# Mutating a nanobody against a Rhodobacterales DUF3489 protein

Target, a DUF3489 domain-containing protein from Rhodobacterales, or one domain of it: MSKRKQTKIDKVQHLLRRPSGASLEALCKATGWQPHSVRAALSGLRKKGVTIERRTSDKPNGPSTYHLAAGTGEAS

Starting nanobody: QVKLQESGGGLVQPGESLTLSCAVSVRISDLAAVGWYRQAPGKQREMVASILADGYLDYLDSVKGRFTVSRDNTKNTVKLQMNSLKPEDTAIYYCNAILLDDDDLYNYWGQGTQVTVSS

Backbone model:
């Protein structure tokens, strides 16, 4: 039997682990979800103990990005 | 399985108020989000108001200031107070819950309750 394919939650967490993190728009594109669904997923991951930091952009008019804090995936 | 049951819909005149209620079969604190969507004839379903797990309240711009979403964790209910209703608010209103499992989001929907604002 083949291994289970990457889930949309896996894609979200993968993007959040990158040093650049992910904007809300990038998360929508990766999952096919509407913005509210992405926000619900982030809120739900936080509820499960995942530490997710929102960072404001250093660039003018740049979007906020979301990042996994170090060790969050290993704590659970 | 999350079960949702709406009540409180009806026919009202412009400027009047209605309160929608939704009974939720699981603890609301276990959900990633709970709230309300609506769908008018010939239009796509749209989020109206939602409460996220962290307590953030998310509103459709056109209802902000008129609608208030709230929850009662003791009664496991979610309410939508709709004030200053307009004919464009006419739609079927659906209670929605989002459960985050280990691998995906799962959406649950009620049967819907009709809200009609006469002209």
């Amino acid at each position: 039997m083949s291994k289970r394919k990457q889930t949309k939650i896996d894609k979200v967490q993968h993007l959040l682990r990158r040093p650049s993190g992910a904007s809300l728009e990038a998360l929508c594109k990766a999952t096919g979800w509407q913005p509210h669904s992405v926000r619900a997923a982030l809120s739900g991951l936080r509820k499960k103990g995942v530490t997710i930091e929102r960072r404001t952009s250093d660039k003018p008019n740049g979007p906020s990005t979301y990042h996994l804090a170090a060790g969050t995936g290993e704590a659970s | 399985q999350v079960k949702l049951q709406e009540s409180g819909g009806g026919l009202v005149q412009p400027g009047e108020s209605l309160t929608l209620s939704c009974a939720v079969s699981v603890r609301i604190s276990d959900l990633a989000a709970v709230g309300w969507y609506r769908q008018a004839p010939g239009k796509q379903r749209e989020m109206v108001a939602s409460i996220l797990a962290d307590g953030y309240l998310d509103y459709l711009d056109s209802v902000k200031g008129r609608f208030t979403v709230s929850r009662d964790n003791t009664k496991n209910t979610v309410k939508l107070q709709m004030n200053s209703l307009k004919p464009e608010d006419t739609a079927i209103y659906y209670c929605n819950a989002i459960l985050l499992d280990d691998d995906d989001l799962y959406n649950y929907w009620g049967q819907g309750t009709q809200v009609t604002v006469s002209s």

The site is mostly helical. Binder CDR2 meets target H36, R39 and S43, CDR1 reaches target A40 and K47, and CDR3 spans target T7, I9, W33 and the helix from S37 to K48. Numbering is sequential along each chain, not by an antibody scheme. All structures and outcomes here are computed rather than measured, so real binding may differ.

## A33S/S50E

Problem: Binder A33 grazes target H36 and A40, while binder S50 hydrogen-bonds to that histidine. How does A33S/S50E fare?

Solution: Predicted binding is much weaker than for the starting design, and no reliable pose emerges. Glutamate may be too long for the space beside target H36.

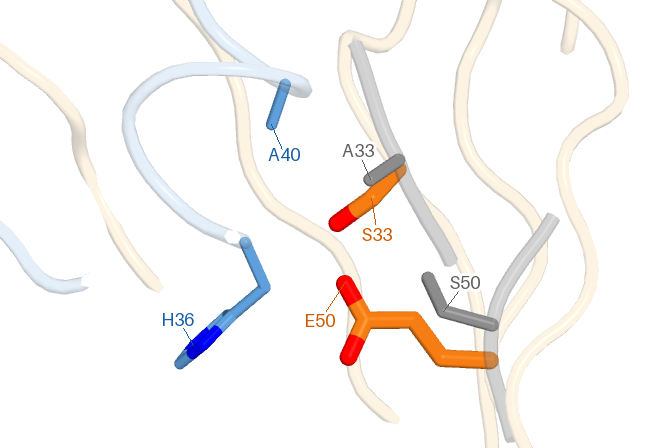
A33S/S50E near target H36 and A40, with old side chains gray, new ones orange and target residues blue. Here and below, any dashes link polar atoms that lie close in one sampled model; the text follows the consensus of the predictions, so the two can differ.

## A32P/L105I

Problem: Binder A32 rests on target A40, and binder L105 on target W33, S37 and A41. What does A32P/L105I do?

Solution: It is strongly disfavored by the calculation. The binder's placement is uncertain, though proline's constrained backbone could distort CDR1.

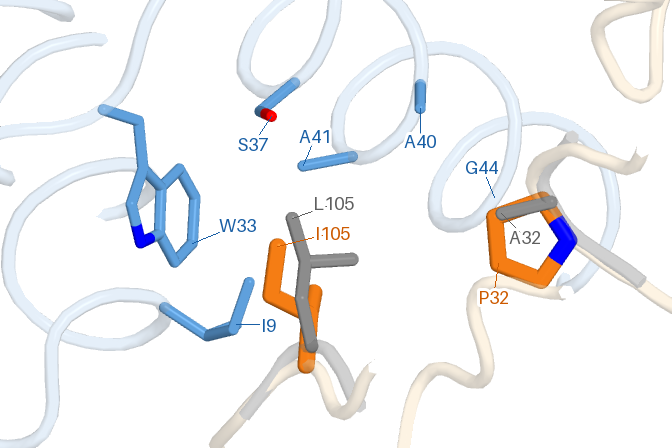
A32P/L105I near target W33, S37, A40 and A41.

## L52W/D101Q

Problem: Binder L52 lies against target R39, A40 and S43, while binder D101 skims target K48. What follows from L52W/D101Q?

Solution: The pair is predicted to impair binding greatly, leaving no dependable pose. Tryptophan may be too bulky to sit so close to the helix.

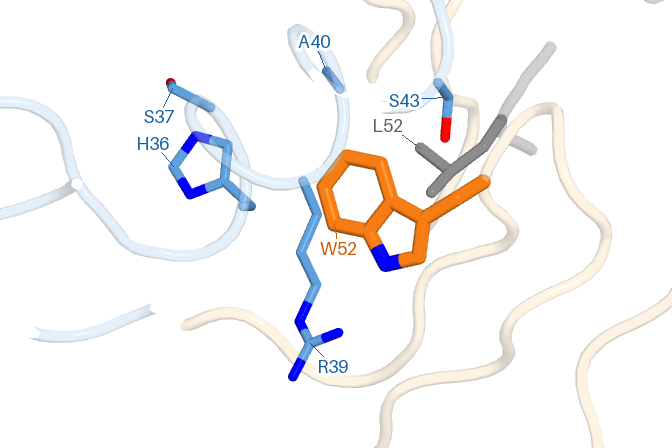
L52W near target R39, A40 and S43.

## L100F/D104E

Problem: Binder L100 nestles among target I9, G44, L45 and K48, with a backbone hydrogen bond to the lysine. Binder D104 brushes target K8, I9 and W33. How does L100F/D104E compare?

Solution: It is inferior by the score, and its contacts cannot be assigned. A rigid aromatic ring may fit this hollow less well than leucine.

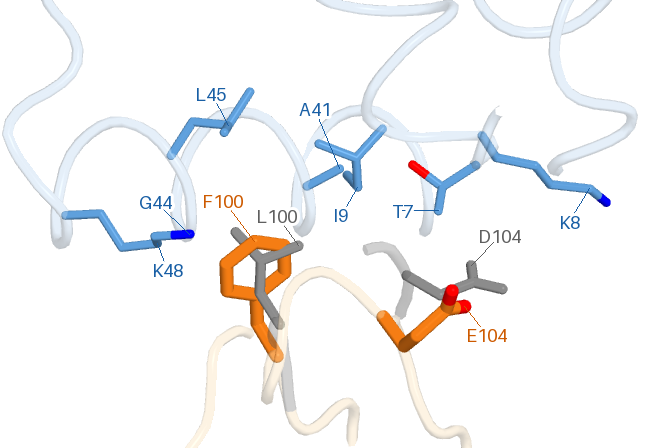
L100F/D104E near target K8, I9, G44, L45 and K48.

## S50G/L105I

Problem: Binder S50 hydrogen-bonds to target H36, and binder L105 covers target W33, S37 and A41. What is expected of S50G/L105I?

Solution: It is predicted to improve binding and replaces the start as the best design so far. G50 hardly reaches target H36, while I105 keeps target W33 and S37. Binder Y37 now meets target H36, and binder D103 gains a backbone hydrogen bond to target K8, although binder A53 loosens and binder L100 loses its hydrogen bond. The two mutations may together let the binder settle differently.

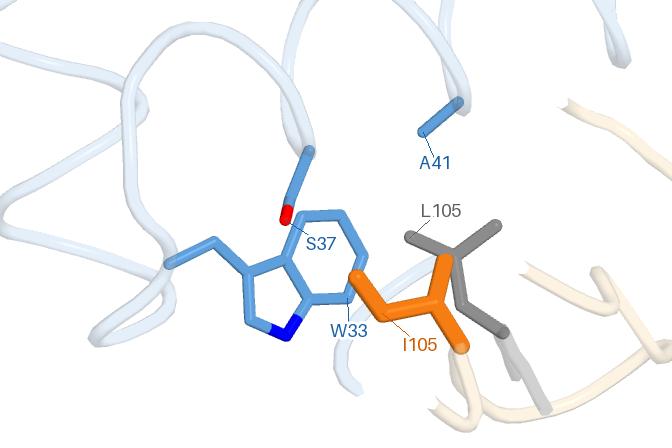
L105I near target W33, S37 and A41.

## A32G/D58T

Problem: With S50G/L105I carried forward, binder A32 contacts target A40, and binder D58 hydrogen-bonds to target H36 and forms a salt bridge with R39. What does A32G/D58T bring?

Solution: Predicted binding is much weaker. G32 and T58 retain only faint contacts, and binder D54 loses its hydrogen bonds to target S43. Losing both a packing methyl group and a charge pair is a plausible cause.

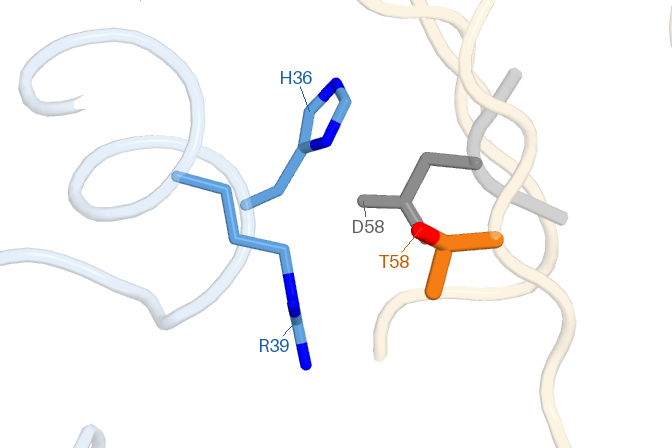
D58T near target H36 and R39.

## L52I/D102S

Problem: Binder L52 touches target R39, A40 and S43, and binder D102 forms a salt bridge with target K48. How does L52I/D102S fare?

Solution: The calculation disfavors it. I52 keeps target R39 and A40 but loses S43, as does binder D54, and neutral S102 only grazes target K48. Either isoleucine's different branching or the missing charge could be responsible.

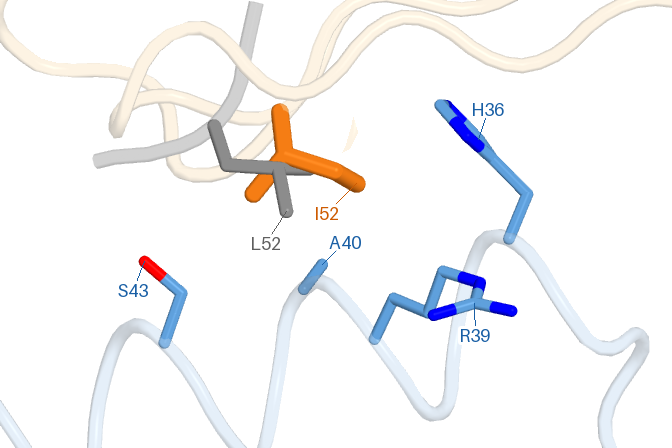
L52I near target R39, A40 and S43.

## L52M/D58N

Problem: Binder L52 sits on target R39, A40 and S43, while binder D58 engages target H36 and R39. What happens with L52M/D58N?

Solution: This candidate is far inferior by the score and cannot be placed reliably. Asparagine cannot form the salt bridge, and flexible methionine may hold the helix less firmly.

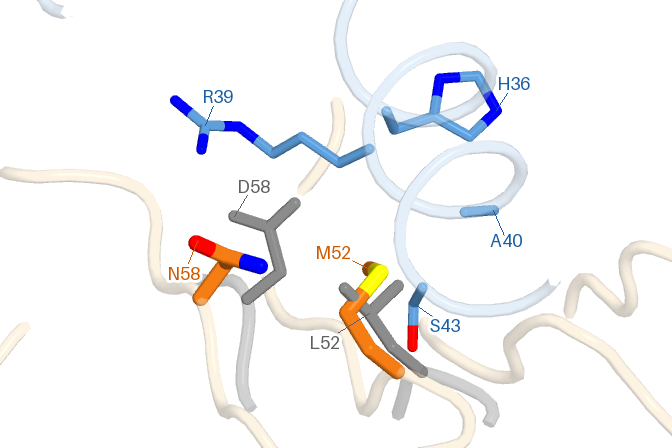
L52M/D58N near target H36, R39, A40 and S43.

## S29D/I98S

Problem: Binder S29 has a backbone hydrogen bond with target K47, and binder I98 leans on target S37 and A40. What is the effect of S29D/I98S?

Solution: It is predicted to be strongly deleterious. No trustworthy pose results, but small, polar serine probably cannot replace isoleucine's nonpolar packing.

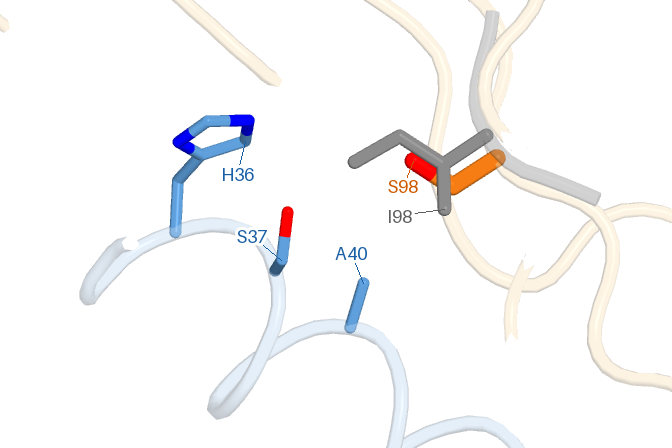
I98S near target H36, S37 and A40.

## D54T/I98N

Problem: Binder D54 makes backbone and side-chain hydrogen bonds with target S43, and binder I98 contacts target S37 and A40. How does D54T/I98N compare?

Solution: Predicted binding is far weaker, and the geometry is unresolved. Threonine may disturb the hydrogen bonds, while asparagine would put a polar amide against target A40's methyl group.

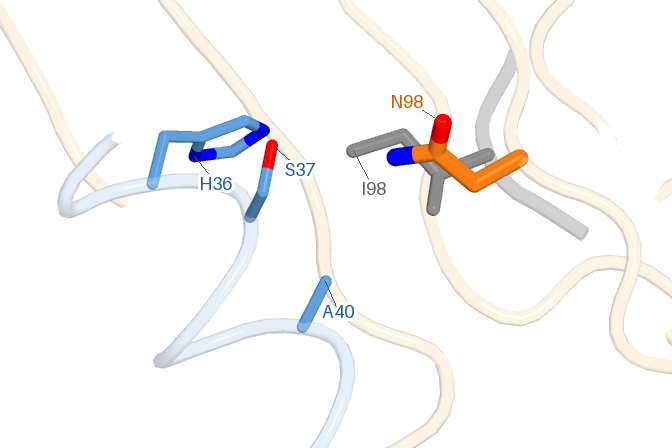
I98N overlaid on the earlier design's pose, near target H36, S37 and A40.

## D54Y/I98M

Problem: Binder D54 bonds to target S43, and binder I98 rests on target S37 and A40. What do the larger side chains of D54Y/I98M do?

Solution: They are predicted to impair binding greatly. The binder shifts, with Y54 against target K47 and M98 against target H36 and S37. The new packing apparently fails to repay the contacts lost at target S43, A40 and K8.

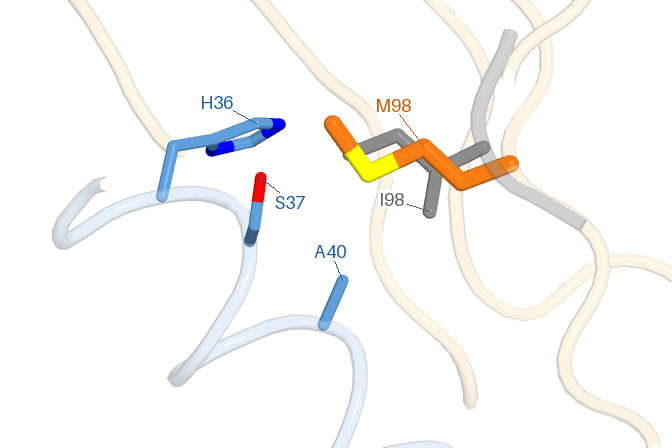
I98M near target H36, S37 and A40.

## D54Y/N107Q

Problem: Binder D54 hydrogen-bonds to target S43, while binder N107 skims target S37. What comes of D54Y/N107Q?

Solution: It is inferior by the score. Y54 again trades target S43 for K47, Q107 stays peripheral, and binder D103 loses its backbone bond to target K8. Lost hydrogen bonding seems the likeliest cost.

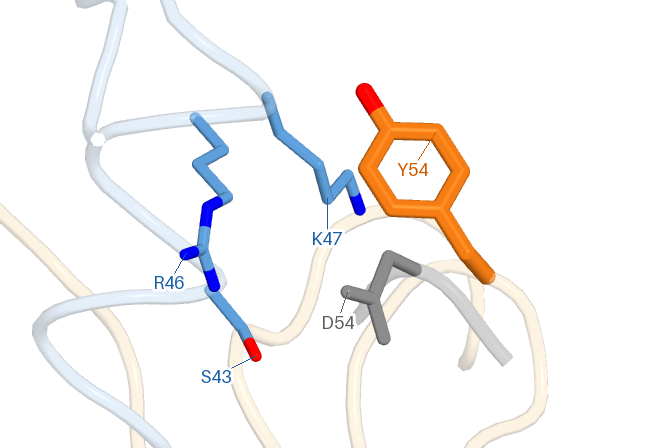
D54Y near target S43, R46 and K47.

## S29D/A53V

Problem: Binder S29 has a backbone hydrogen bond with target K47, and binder A53 only brushes target S43, G44 and K47. How does S29D/A53V fare?

Solution: Predicted binding is much stronger, making this the best design so far. V53 presses against target S43 and K47, and D29 keeps the backbone bond. Valine probably fills spare room, and aspartate may complement the nearby lysine, although no salt bridge appears and neither mutation is tested alone. The result also suggests that I98S is the liability in S29D/I98S.

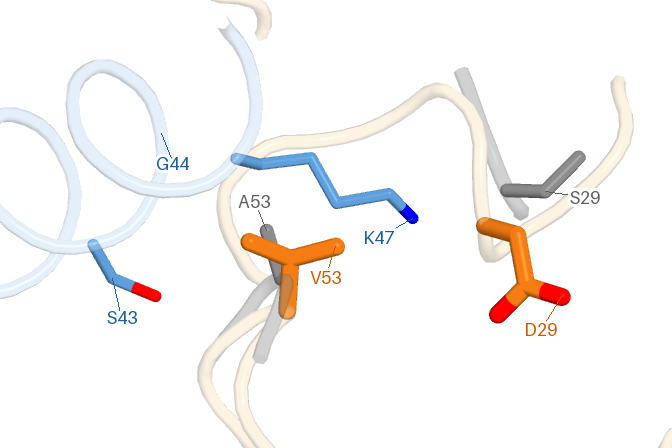
S29D/A53V near target S43, G44 and K47.

## I98T/D101S

Problem: With S29D/A53V also carried forward, binder I98 contacts target S37 and A40, and binder D101 grazes target I9 and K48. What does I98T/D101S do?

Solution: The calculation strongly disfavors it. T98 keeps only target A40, S101 remains marginal, and binder D58 loses its bonds to target H36 and R39. A smaller residue at 98 may unsettle the neighboring interface.

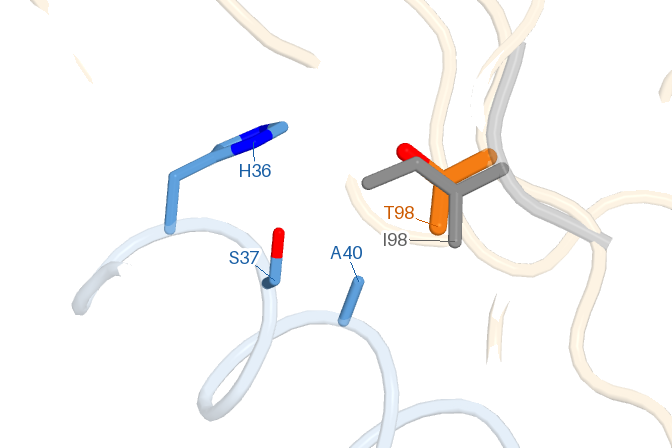
I98T near target H36, S37 and A40.

## D54Y/D101Q

Problem: Binder D54 bonds to target S43, while binder D101 lightly touches target I9 and K48. What is expected of D54Y/D101Q?

Solution: The pair is predicted to be highly deleterious. Y54 merely skims target R46 and K47, and Q101 finds no stable partner. Binder D102 and D103 lose bonds to target K48 and K8, respectively, so the cost probably spans CDR2 and CDR3.

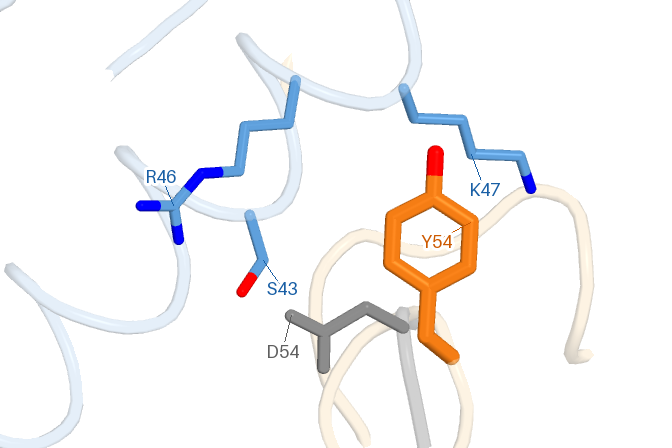
D54Y near target S43, R46 and K47.

## A32F/D54Y

Problem: Binder A32 sits on target A40, and binder D54 hydrogen-bonds to target S43. How does A32F/D54Y compare?

Solution: It is far inferior by the score, with no convincing pose. Phenylalanine may crowd the helix, adding to the likely loss of aspartate's hydrogen bonds.

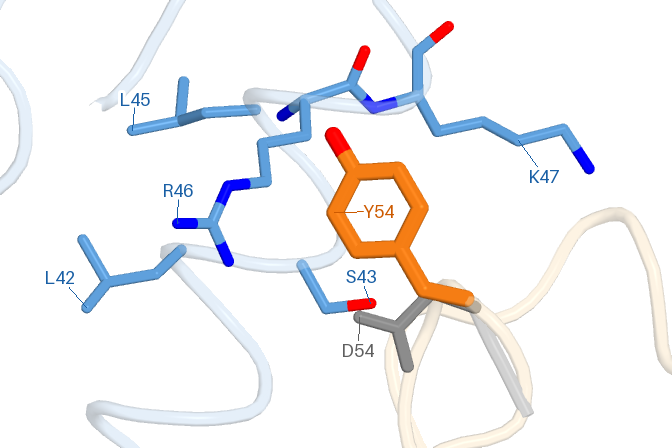
D54Y overlaid on the earlier design's pose, near target S43, R46 and K47.

## D58E/D104N

Problem: Binder D58 bonds to target H36 and R39, and binder D104 lies against target K8. What follows from D58E/D104N?

Solution: Predicted binding is much weaker. Yet E58 keeps both the hydrogen bond and the salt bridge, while N104 eases away from target K8. Losing a negative charge near that lysine may matter, but the contacts do not explain so large an effect.

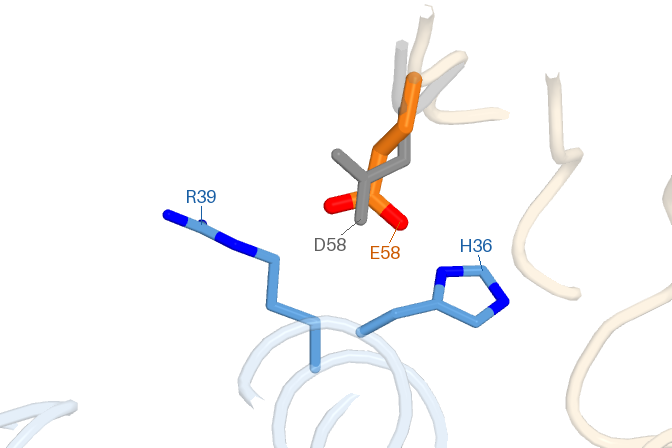
D58E near target H36 and R39.

## I98H/D104W

Problem: Binder I98 meets target S37 and A40, and binder D104 meets target K8. What happens with I98H/D104W?

Solution: This candidate is strongly disfavored by the calculation. H98 keeps the packing and adds a hydrogen bond to target S37, while W104 moves to target T7. However, binder D102 loses its salt bridge and binder D103 its backbone bonds to target K8 and I9, suggesting that the rings displace CDR3.

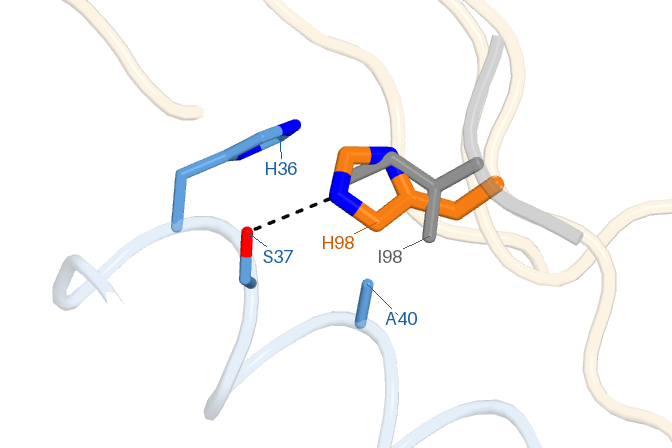
I98H near target H36, S37 and A40.

## L100I/I105L

Problem: Binder L100 fits among target I9, G44, L45 and K48, and binder I105 touches target W33 and S37. What does L100I/I105L bring?

Solution: It is predicted to impair binding greatly. L105 keeps the same partners, but I100 rests only on target A41, and CDR3 loses its bonds to target K8, I9 and K48. Branching nearer the backbone may keep residue 100 out of its hollow, though the reversion at 105 could also contribute.

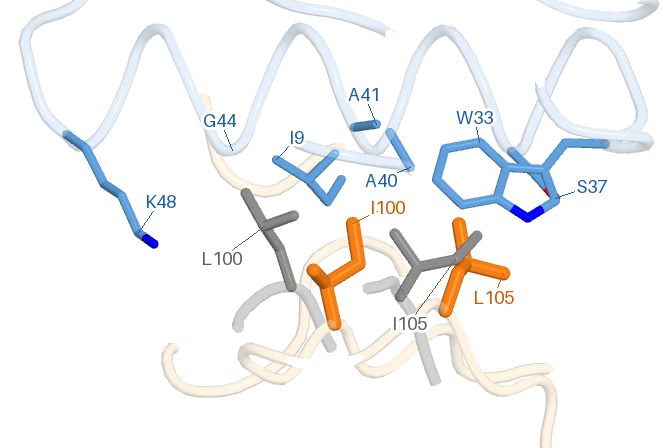
L100I/I105L near target I9, W33, S37, A41 and K48.

## The design with S29D/S50G/A53V/L105I

The overall best design, far superior to the start by the score and with a confidently predicted interface, is: QVKLQESGGGLVQPGESLTLSCAVSVRIDDLAAVGWYRQAPGKQREMVAGILVDGYLDYLDSVKGRFTVSRDNTKNTVKLQMNSLKPEDTAIYYCNAILLDDDDIYNYWGQGTQVTVSS

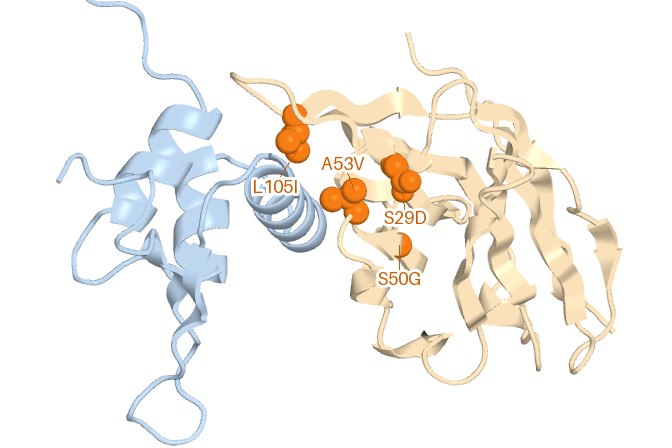
The whole final complex, with the target pale blue, the binder pale orange and the side chains changed by S29D/S50G/A53V/L105I as orange spheres.

## What this target wants from a binder

The predictions favor compact nonpolar side chains along the target helix: binder A32, L52 and I98 around target A40, binder V53 against target S43 and K47, and binder L100 beside target I9 and L45. Binder I105, on target W33, is favored together with G50, as V53 is with D29.

Around this core, they favor aspartates facing a largely basic surface. Binder D54 bonds to target S43, D58 to target H36 and R39, and D102 to target K48, while the backbone of binder D103 pairs with target K8 and I9.

The calculations argue against aromatic bulk at binder positions 32, 52, 54 and 100, polar replacements at 98, and removing the interface aspartates. Even conservative swaps at 52, 58 and 100 appear only in disfavored candidates. Because mutations always come in pairs here, each single-position preference remains an inference.